# Minibinder mutations against ribosomal protein bL17

The target is large ribosomal subunit protein bL17.

Target sequence: MRHRHGLRKLNRTSSHRLAMLRNMSNSLIEHEVIKTTLPKAKELRKVVEPLITLGKKPSLANRRLAFNRLRDRDSVTKLFDVLGPRFANRPGGYLRILKFGFRVGDNAPMALVELLDRPEVEEVENVAEAE

Starting minibinder: PTTEERIAEIVEKAKGVPLSDEDQVLLAVKIETVLNVADDFLNNDSPYPPATKEETKEMFETGIKIAKKVVPHPEVIELLDELLEALKKFVEEN

The predicted pose of the binder on its target:
């Protein structure tokens, strides 16, 4: 069939780091709390908050756009069906970054990243760690 | 030069803009997203119905608008405008 994959290849220089940010984004959407280093938490916020803003305007085009960032259908579904409606009346600032000590070994500054306004339906006890 | 070659040139120029490491990563994230939109248009390997040319252009416009907001550097904004026009031309040609 078509084998034209050249355009996506043009951005290979940061491929590993982009994959890490995608995985962290999917984990944050699913679990609503993750643990990572403080620098990665700041980067993650700048990636995820625009996605939540996009999720507030449901349309097929916007779902496709979010999927092209997340590449995970379940994350996109939650983004538009749950997170978008939750933050409909909030103009921004959907995440909170809390300092969370230092990692043993390399003493990296750690942070918890969590979505705001979490419902009291079920508590997420496991914090996903993204490195 | 083909439209694909122009897109490659613009992406390579974007890598050369003197940005912080954080802004370079964020720019790369946003560029990857719009390149994925183009690839999905060509190959239709997403879980969604095939996008029309006009829907694909709308996604480029939205993605580039977000990118300009996230990395509002003047040289980046110029390159993103060039990228948007090249991506739209790419879709029209395919």
């Amino acid at each position: 069939m078509r084998h034209r994959h050249g355009l996506r290849k043009l951005n290979r220089t940061s491929s590993h780091r982009l994959a890490m940010l995608r995985n962290m984004s999917n984990s944050l959407i699913e679990h609503e709390v993750i643990k990572t280093t403080l620098p990665k938490a700041k980067e993650l916020r700048k990636v995820v908050e625009p996605l939540i803003t996009l999720g507030k305007k449901p349309s097929l085009a916007n779902r496709r756009l979010a999927f092209n960032r997340l590449r995970d259908r379940d994350s996109v579904t939650k983004l538009f069906d749950v997170l978008g409606p939750r933050f409909a009346n909030r103009p921004g600032g959907y995440l909170r970054i809390l300092k969370f000590g230092f990692r043993v070994g390399d003493n990296a500054p750690m942070a918890l990243v969590e979505l705001l306004d979490r419902p009291e339906v079920e508590e997420v006890e496991n914090v996903a760690e993204a490195e | 030069p083909t439209t694909e070659e122009r897109i490659a040139e613009i992406v390579e120029k974007a890598k050369g803009v003197p940005l912080s490491d954080e802004d370079q990563v964020l720019l790369a994230v946003k560029i990857e997203t719009v390149l994925n939109v183009a690839d999905d248009f060509l190959n239709n390997d997403s879980p969604y119905p095939p996008a029309t040319k006009e829907e694909t252009k709308e996604m480029f416009e939205t993605g580039i608008k977000i990118a300009k907001k996230v990395v509002p550097h003047p040289e980046v904004i110029e390159l993103l405008d060039e990228l948007l026009e090249a991506l739209k031309k790419f879709v029209e040609e395919n």

All structures and binding effects described here are computed predictions, not measurements.

## V25D, A28V and K30F

In binder helix 2, Val25 lies against target Arg17, Ala28 contacts target Leu18 and makes a backbone hydrogen bond to Asn11, and Lys30 grazes target Val47 and Pro50. Against bL17, the combined mutations are predicted to be favorable, and this mutant becomes the baseline.

Asp25 forms a salt bridge with target Arg17, despite the like charge of nearby Glu43. Val28 keeps the alanine's contacts, and Phe30 meets target Arg69. Charge pairing may help, but the mutations' effects cannot be separated.

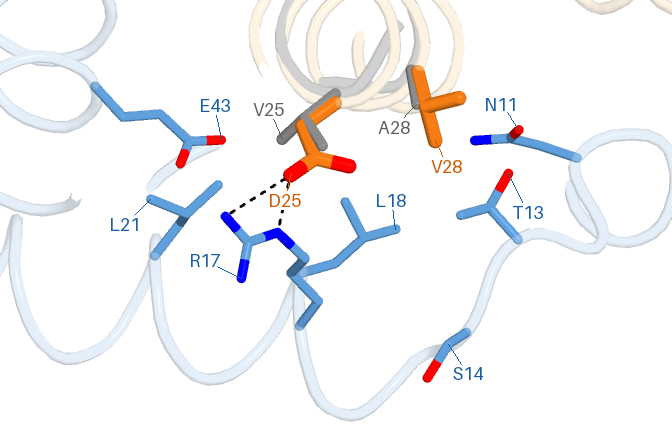
V25D and A28V near target Asn11, Arg17, Leu18 and Glu43, with old side chains gray, new ones orange and target residues blue. Here and below, any dashes link polar atoms that lie close in one sampled model; the text follows the consensus of the predictions, so the two can differ.

## N36Y

Binder Asn36, in helix 2, hydrogen-bonds to target Arg8 and touches Asn68. What N36Y does to predicted binding, relative to the baseline, is essentially nothing, so Asn36 stays. The ring reaches target Arg71 but gives up the hydrogen bond, perhaps an even trade.

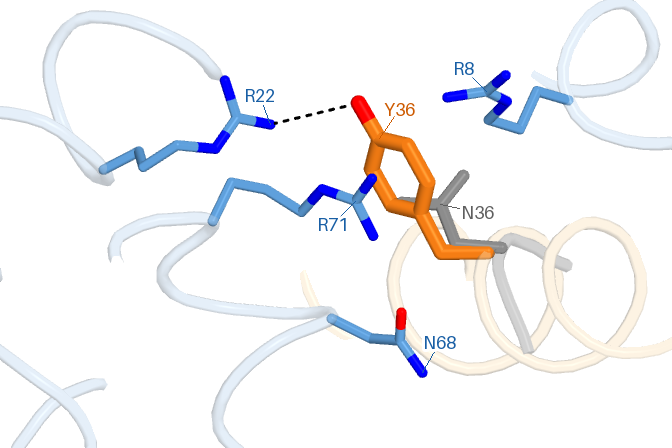
N36Y with target Arg8, Arg22, Asn68 and Arg71.

## E32T

Binder Glu32, in helix 2, only brushes target Asn11 and Leu18. The computed verdict on E32T is neutral for binding, and it is not kept. Threonine sits more closely against target Leu18, apparently to little benefit.

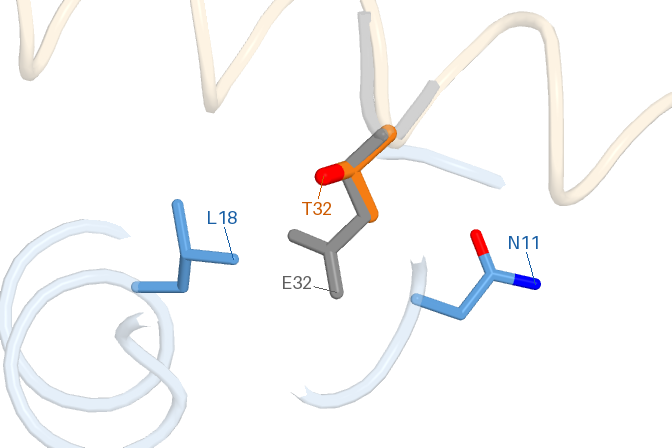
E32T beside target Asn11 and Leu18.

## P47Y

Binder Pro47 lies in a loop against target Phe67 and Arg73. For binding this target, P47Y is predicted to be unfavorable, and it is dropped. Tyrosine touches the same residues, so the contacts do not explain the loss. Proline's rigidity may help shape the loop.

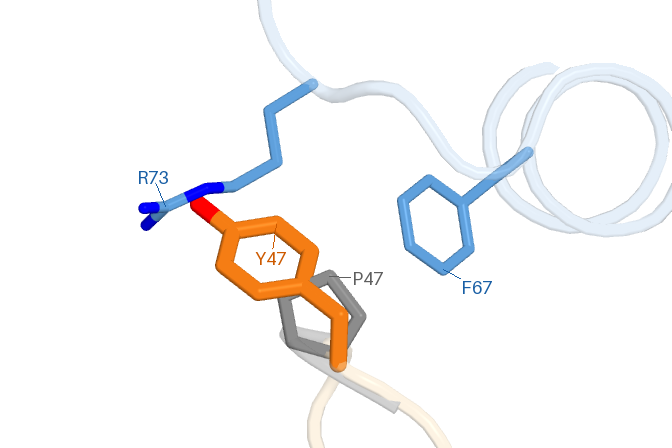
P47Y with target Phe67 and Arg73.

## F30S, D39G and D45L

Binder Phe30 rests on target Arg69, loop residue Asp39 rests on target Arg8, and Asp45 in helix 3 has no stable partner. Relative to the baseline, this mutant greatly reduces predicted binding and is discarded.

Ser30 only skims target Arg69, and Gly39 only skims target Leu7. Lost packing and less negative charge facing an arginine-rich surface could both contribute.

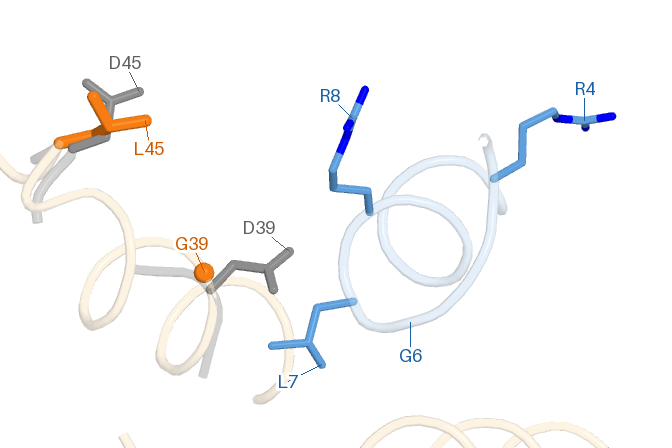
D39G and D45L with target Arg4, Gly6, Leu7 and Arg8.

## D25P

Binder Asp25 pairs with target Arg17 and lies against Glu43. The predicted verdict on D25P is destabilizing for binding, so Asp25 remains. Proline still touches target Arg17 but cannot form the salt bridge, and it may also distort helix 2.

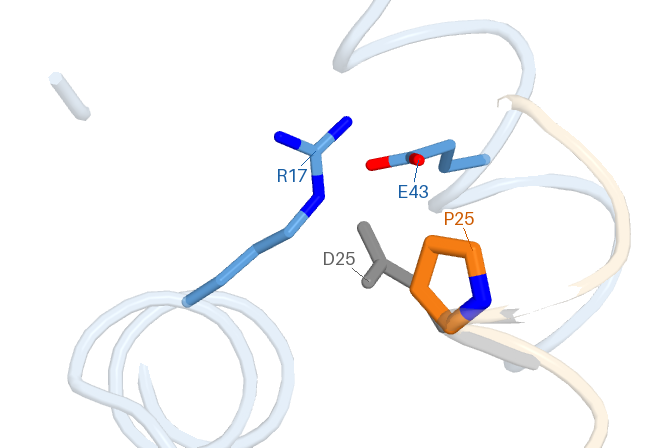
D25P beside target Arg17 and Glu43.

## N43D

Binder Asn43, in helix 3, contacts target Arg4. Against bL17, N43D has no appreciable predicted effect and is left out. The aspartate shifts to target Arg2 without forming a salt bridge, which may be why the extra charge adds little.

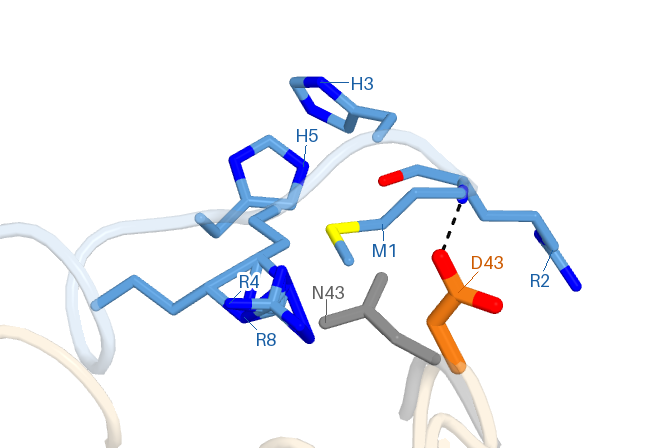
N43D with target Met1 through His5 and Arg8.

## T56E

Binder Thr56, in helix 4, makes no lasting contact with the target. What T56E does to predicted binding is improve it, and this mutant becomes the baseline.

Glu56 forms a salt bridge with target Arg4, while binder Ala38 and Asp40 gain hydrogen bonds to the same residue. The longer, acidic side chain probably helps secure the target's basic N-terminal segment.

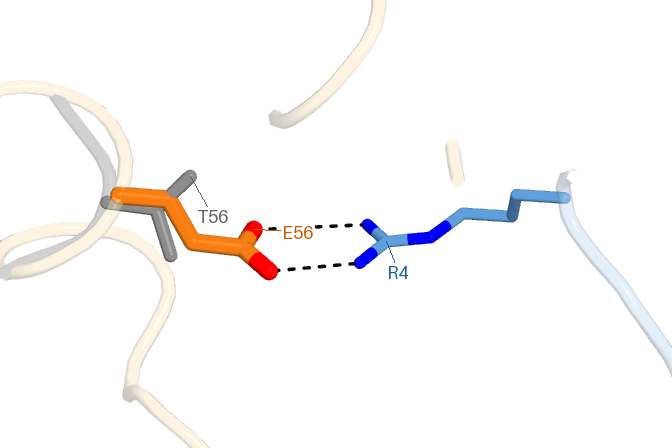
T56E with target Arg4.

## V11Q

Binder Val11, in helix 1, lightly touches target Leu10 and Asn11. The computed verdict on V11Q is strongly destabilizing for binding, and valine stays.

Glutamine hydrogen-bonds to the backbone of target Leu10. However, binder Val28 and Ala38 lose their backbone hydrogen bonds to target Asn11 and Arg4, and binder Leu35 leaves target Leu7. The longer polar side chain may unsettle the surrounding fit.

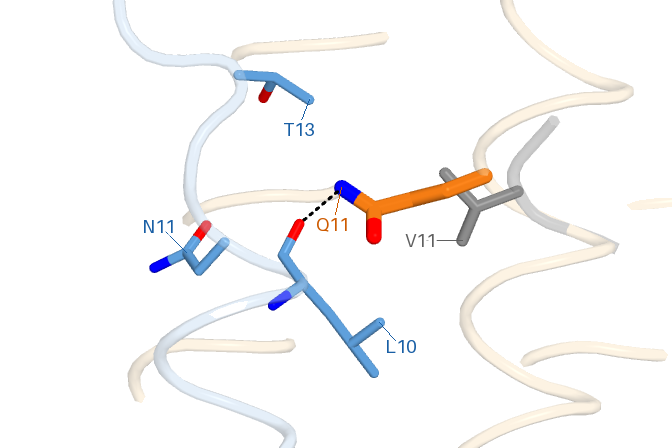
V11Q near target Leu10, Asn11 and Thr13.

## Y48Q

Binder loop residue Tyr48 nestles among target Leu60, Arg63, Arg64 and Phe67. For this target, Y48Q is predicted to be highly unfavorable and is rejected. Glutamine retains only target Leu60, which suggests that the broad aromatic ring is what spans this patch.

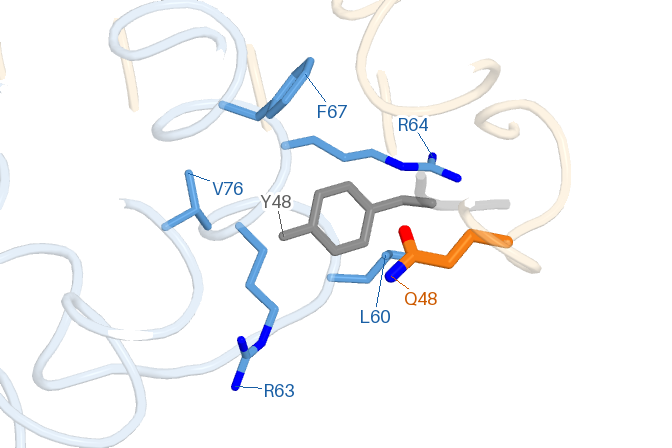
Y48Q with target Leu60, Arg63, Arg64, Phe67 and Val76.

## V91Q

Binder Val91, in helix 5, has only glancing contact with target Arg4. The effect of V91Q on predicted binding is to reduce it, so the baseline stands. Glutamine finds no steady partner, and binder Leu35 and Asp40 lose interactions with target Leu7 and Arg4. The cost may be indirect, through the binder's own packing.

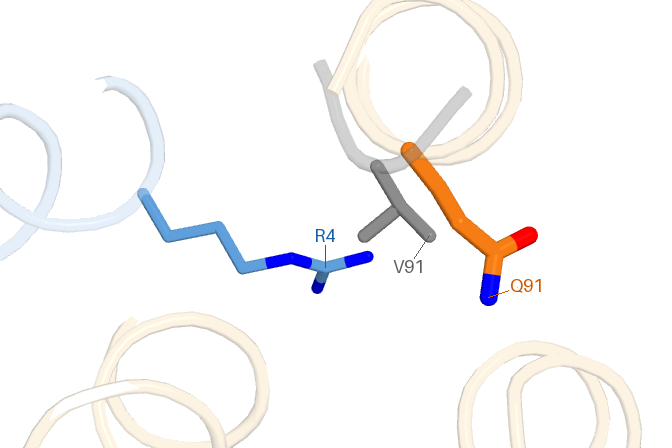
V91Q near target Arg4.

## S46N, E58I and L87V

Binder Ser46 (loop), Glu58 (helix 4) and Leu87 (helix 5) just reach target Phe67, Ala61 and Leu7, respectively. The modelled verdict on the set is destabilizing for binding, and none is kept.

Asn46 settles against target Arg64 and Phe67, Ile58 remains marginal, and Val87 loses touch with the target. Binder Asp40 also loses its hydrogen bond to target Arg4. No single mutation can be blamed.

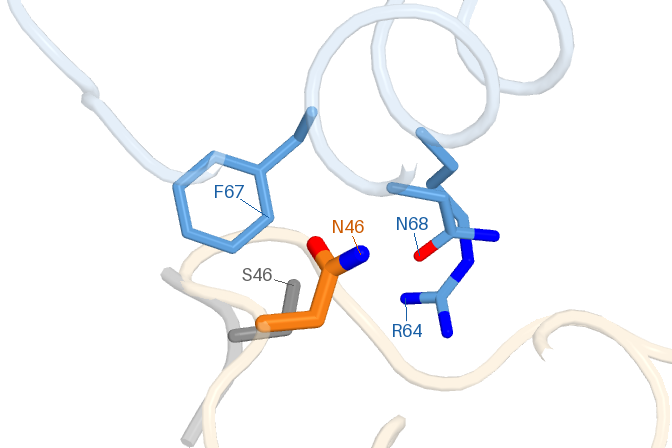
S46N with target Arg64, Phe67 and Asn68.

## A8I

Binder Ala8, in helix 1, sits against target Leu10. Against bL17, A8I is predicted to be very unfavorable, so alanine is retained. Isoleucine adds contact with target Gly6, but binder Ile7 and Leu35 come away from target Leu10 and Leu7. The extra bulk may wedge a close-fitting surface apart.

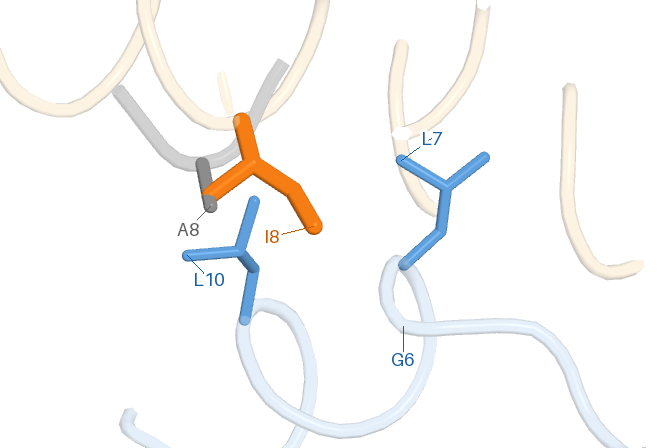
A8I with target Gly6, Leu7 and Leu10.

## L26G, F30Q and V70P

Binder Leu26, in helix 2, contacts target Glu43 and Lys46. Binder Phe30 and Val70 graze the target around Lys46 and Pro50. Compared with the baseline, this mutant sharply reduces predicted binding and is set aside.

Gln30 hydrogen-bonds to target Arg69, but Gly26 and Pro70 have no stable target contacts. Glycine and proline may also weaken helices 2 and 4, though neither is tested alone.

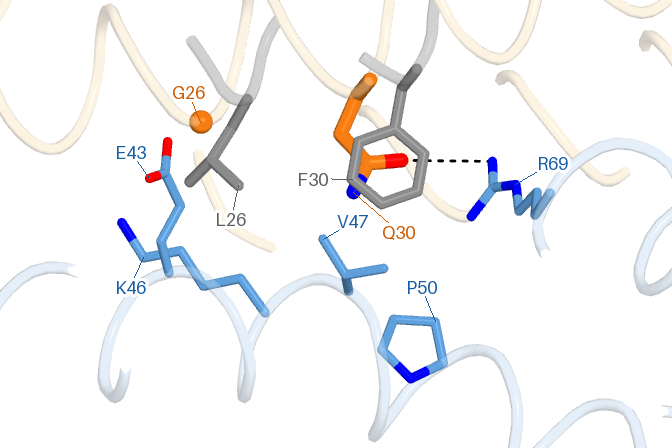
F30Q and L26G with target Glu43, Lys46, Val47, Pro50 and Arg69.

## L26V

Binder Leu26, lying against target Glu43 and Lys46, is now changed on its own. The predicted verdict on L26V is stabilizing for binding, and this mutant becomes the baseline.

Valine keeps the contact with target Lys46, which now also touches binder Glu22 and forms a salt bridge with binder Asp23. Binder Val29 reaches target Val47. A shorter hydrophobic side chain seems to let its neighbors approach while preserving packing that glycine cannot supply.

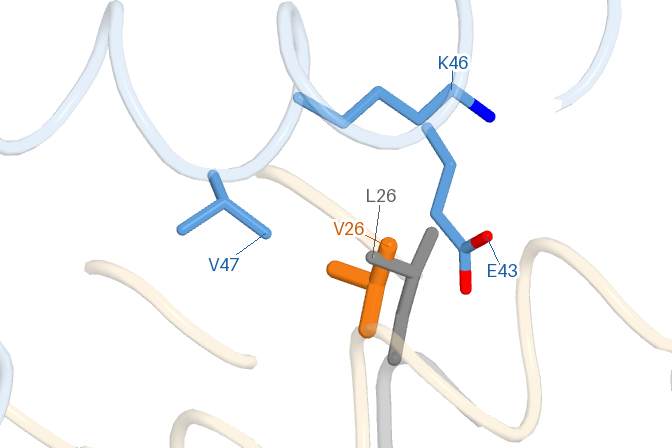
L26V with target Glu43, Lys46 and Val47.

## D40S

Binder Asp40, in helix 3, forms a salt bridge with target Arg4 and hydrogen-bonds to its backbone. For this target, D40S is predicted to have essentially no effect, and Asp40 stays. Serine bonds to the backbone of target Arg2 instead, which may offset the loss.

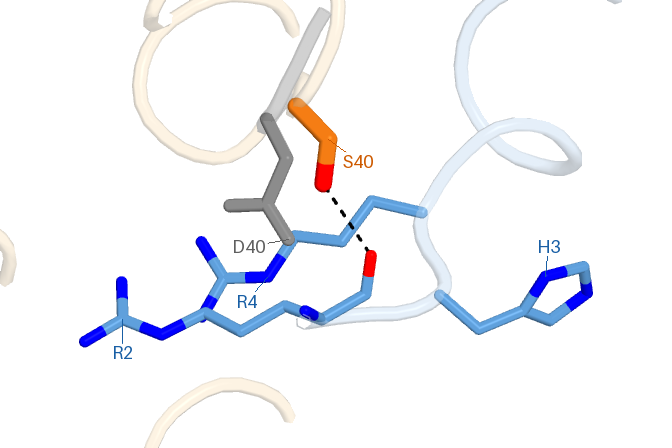
D40S beside target Arg2, His3 and Arg4.

## V29M, M59T and V70Q

Binder Val29, in helix 2, contacts target Val47 and Arg69. In helix 4, Met59 covers target Ala61, Arg64 and Leu65, and Val70 meets target Lys46. What this mutant does to predicted binding is reduce it greatly, and it is not adopted.

Met29 adds target Leu18 and Leu21 but loses the backbone hydrogen bond to Arg69. Gln70 adds target Pro50, while Thr59 keeps only target Leu65. Crowding at position 29 or lost packing at 59 could be responsible, but neither is isolated.

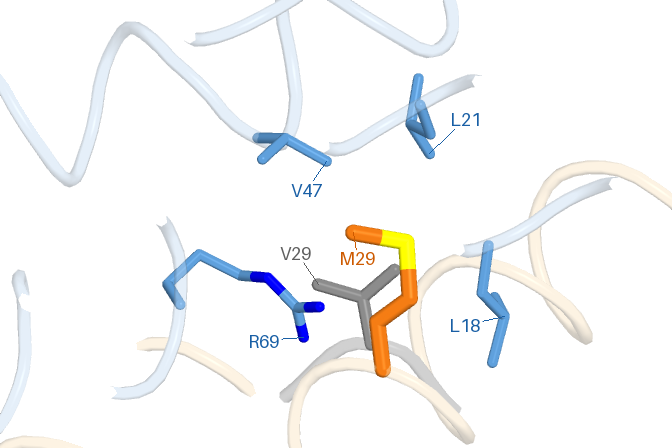
V29M with target Leu18, Leu21, Val47 and Arg69.

## The resulting design

The best design carries V25D, L26V, A28V, K30F and T56E. It is predicted to bind far better than the starting design, and its interface is modelled with confidence.

Final sequence: PTTEERIAEIVEKAKGVPLSDEDQDVLVVFIETVLNVADDFLNNDSPYPPATKEEEKEMFETGIKIAKKVVPHPEVIELLDELLEALKKFVEEN

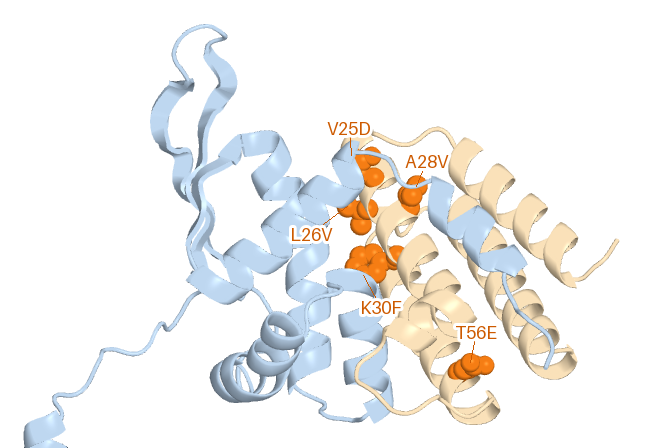
The final complex, with the target pale blue, the binder pale orange and side chains that differ from the start as orange spheres.

## What bL17 wants from a binder

The predictions favor acidic side chains placed where they can pair with the target's basic residues: binder Glu56 with target Arg4, Asp25 with target Arg17, and Glu22 and Asp23 with target Lys46. Placement seems to matter more than net charge, since adding an acid at binder position 43 or removing one at 40 changes little.

They also favor a close fit. On the binder, this means a compact hydrophobic valine at 26, a small alanine at 8 against target Leu10, and a loop with rigid Pro47 and aromatic Tyr48 over target Phe67. Binder Val28, Val29, Phe30 and Met59 provide further hydrophobic packing, though they are tested only in combination.

The predictions argue against proline at binder position 25, extra bulk at 8, and glutamine in place of Val11, Tyr48 or Val91. Even a residue that hardly meets the target can matter, and a new contact is best weighed against what its neighbors lose.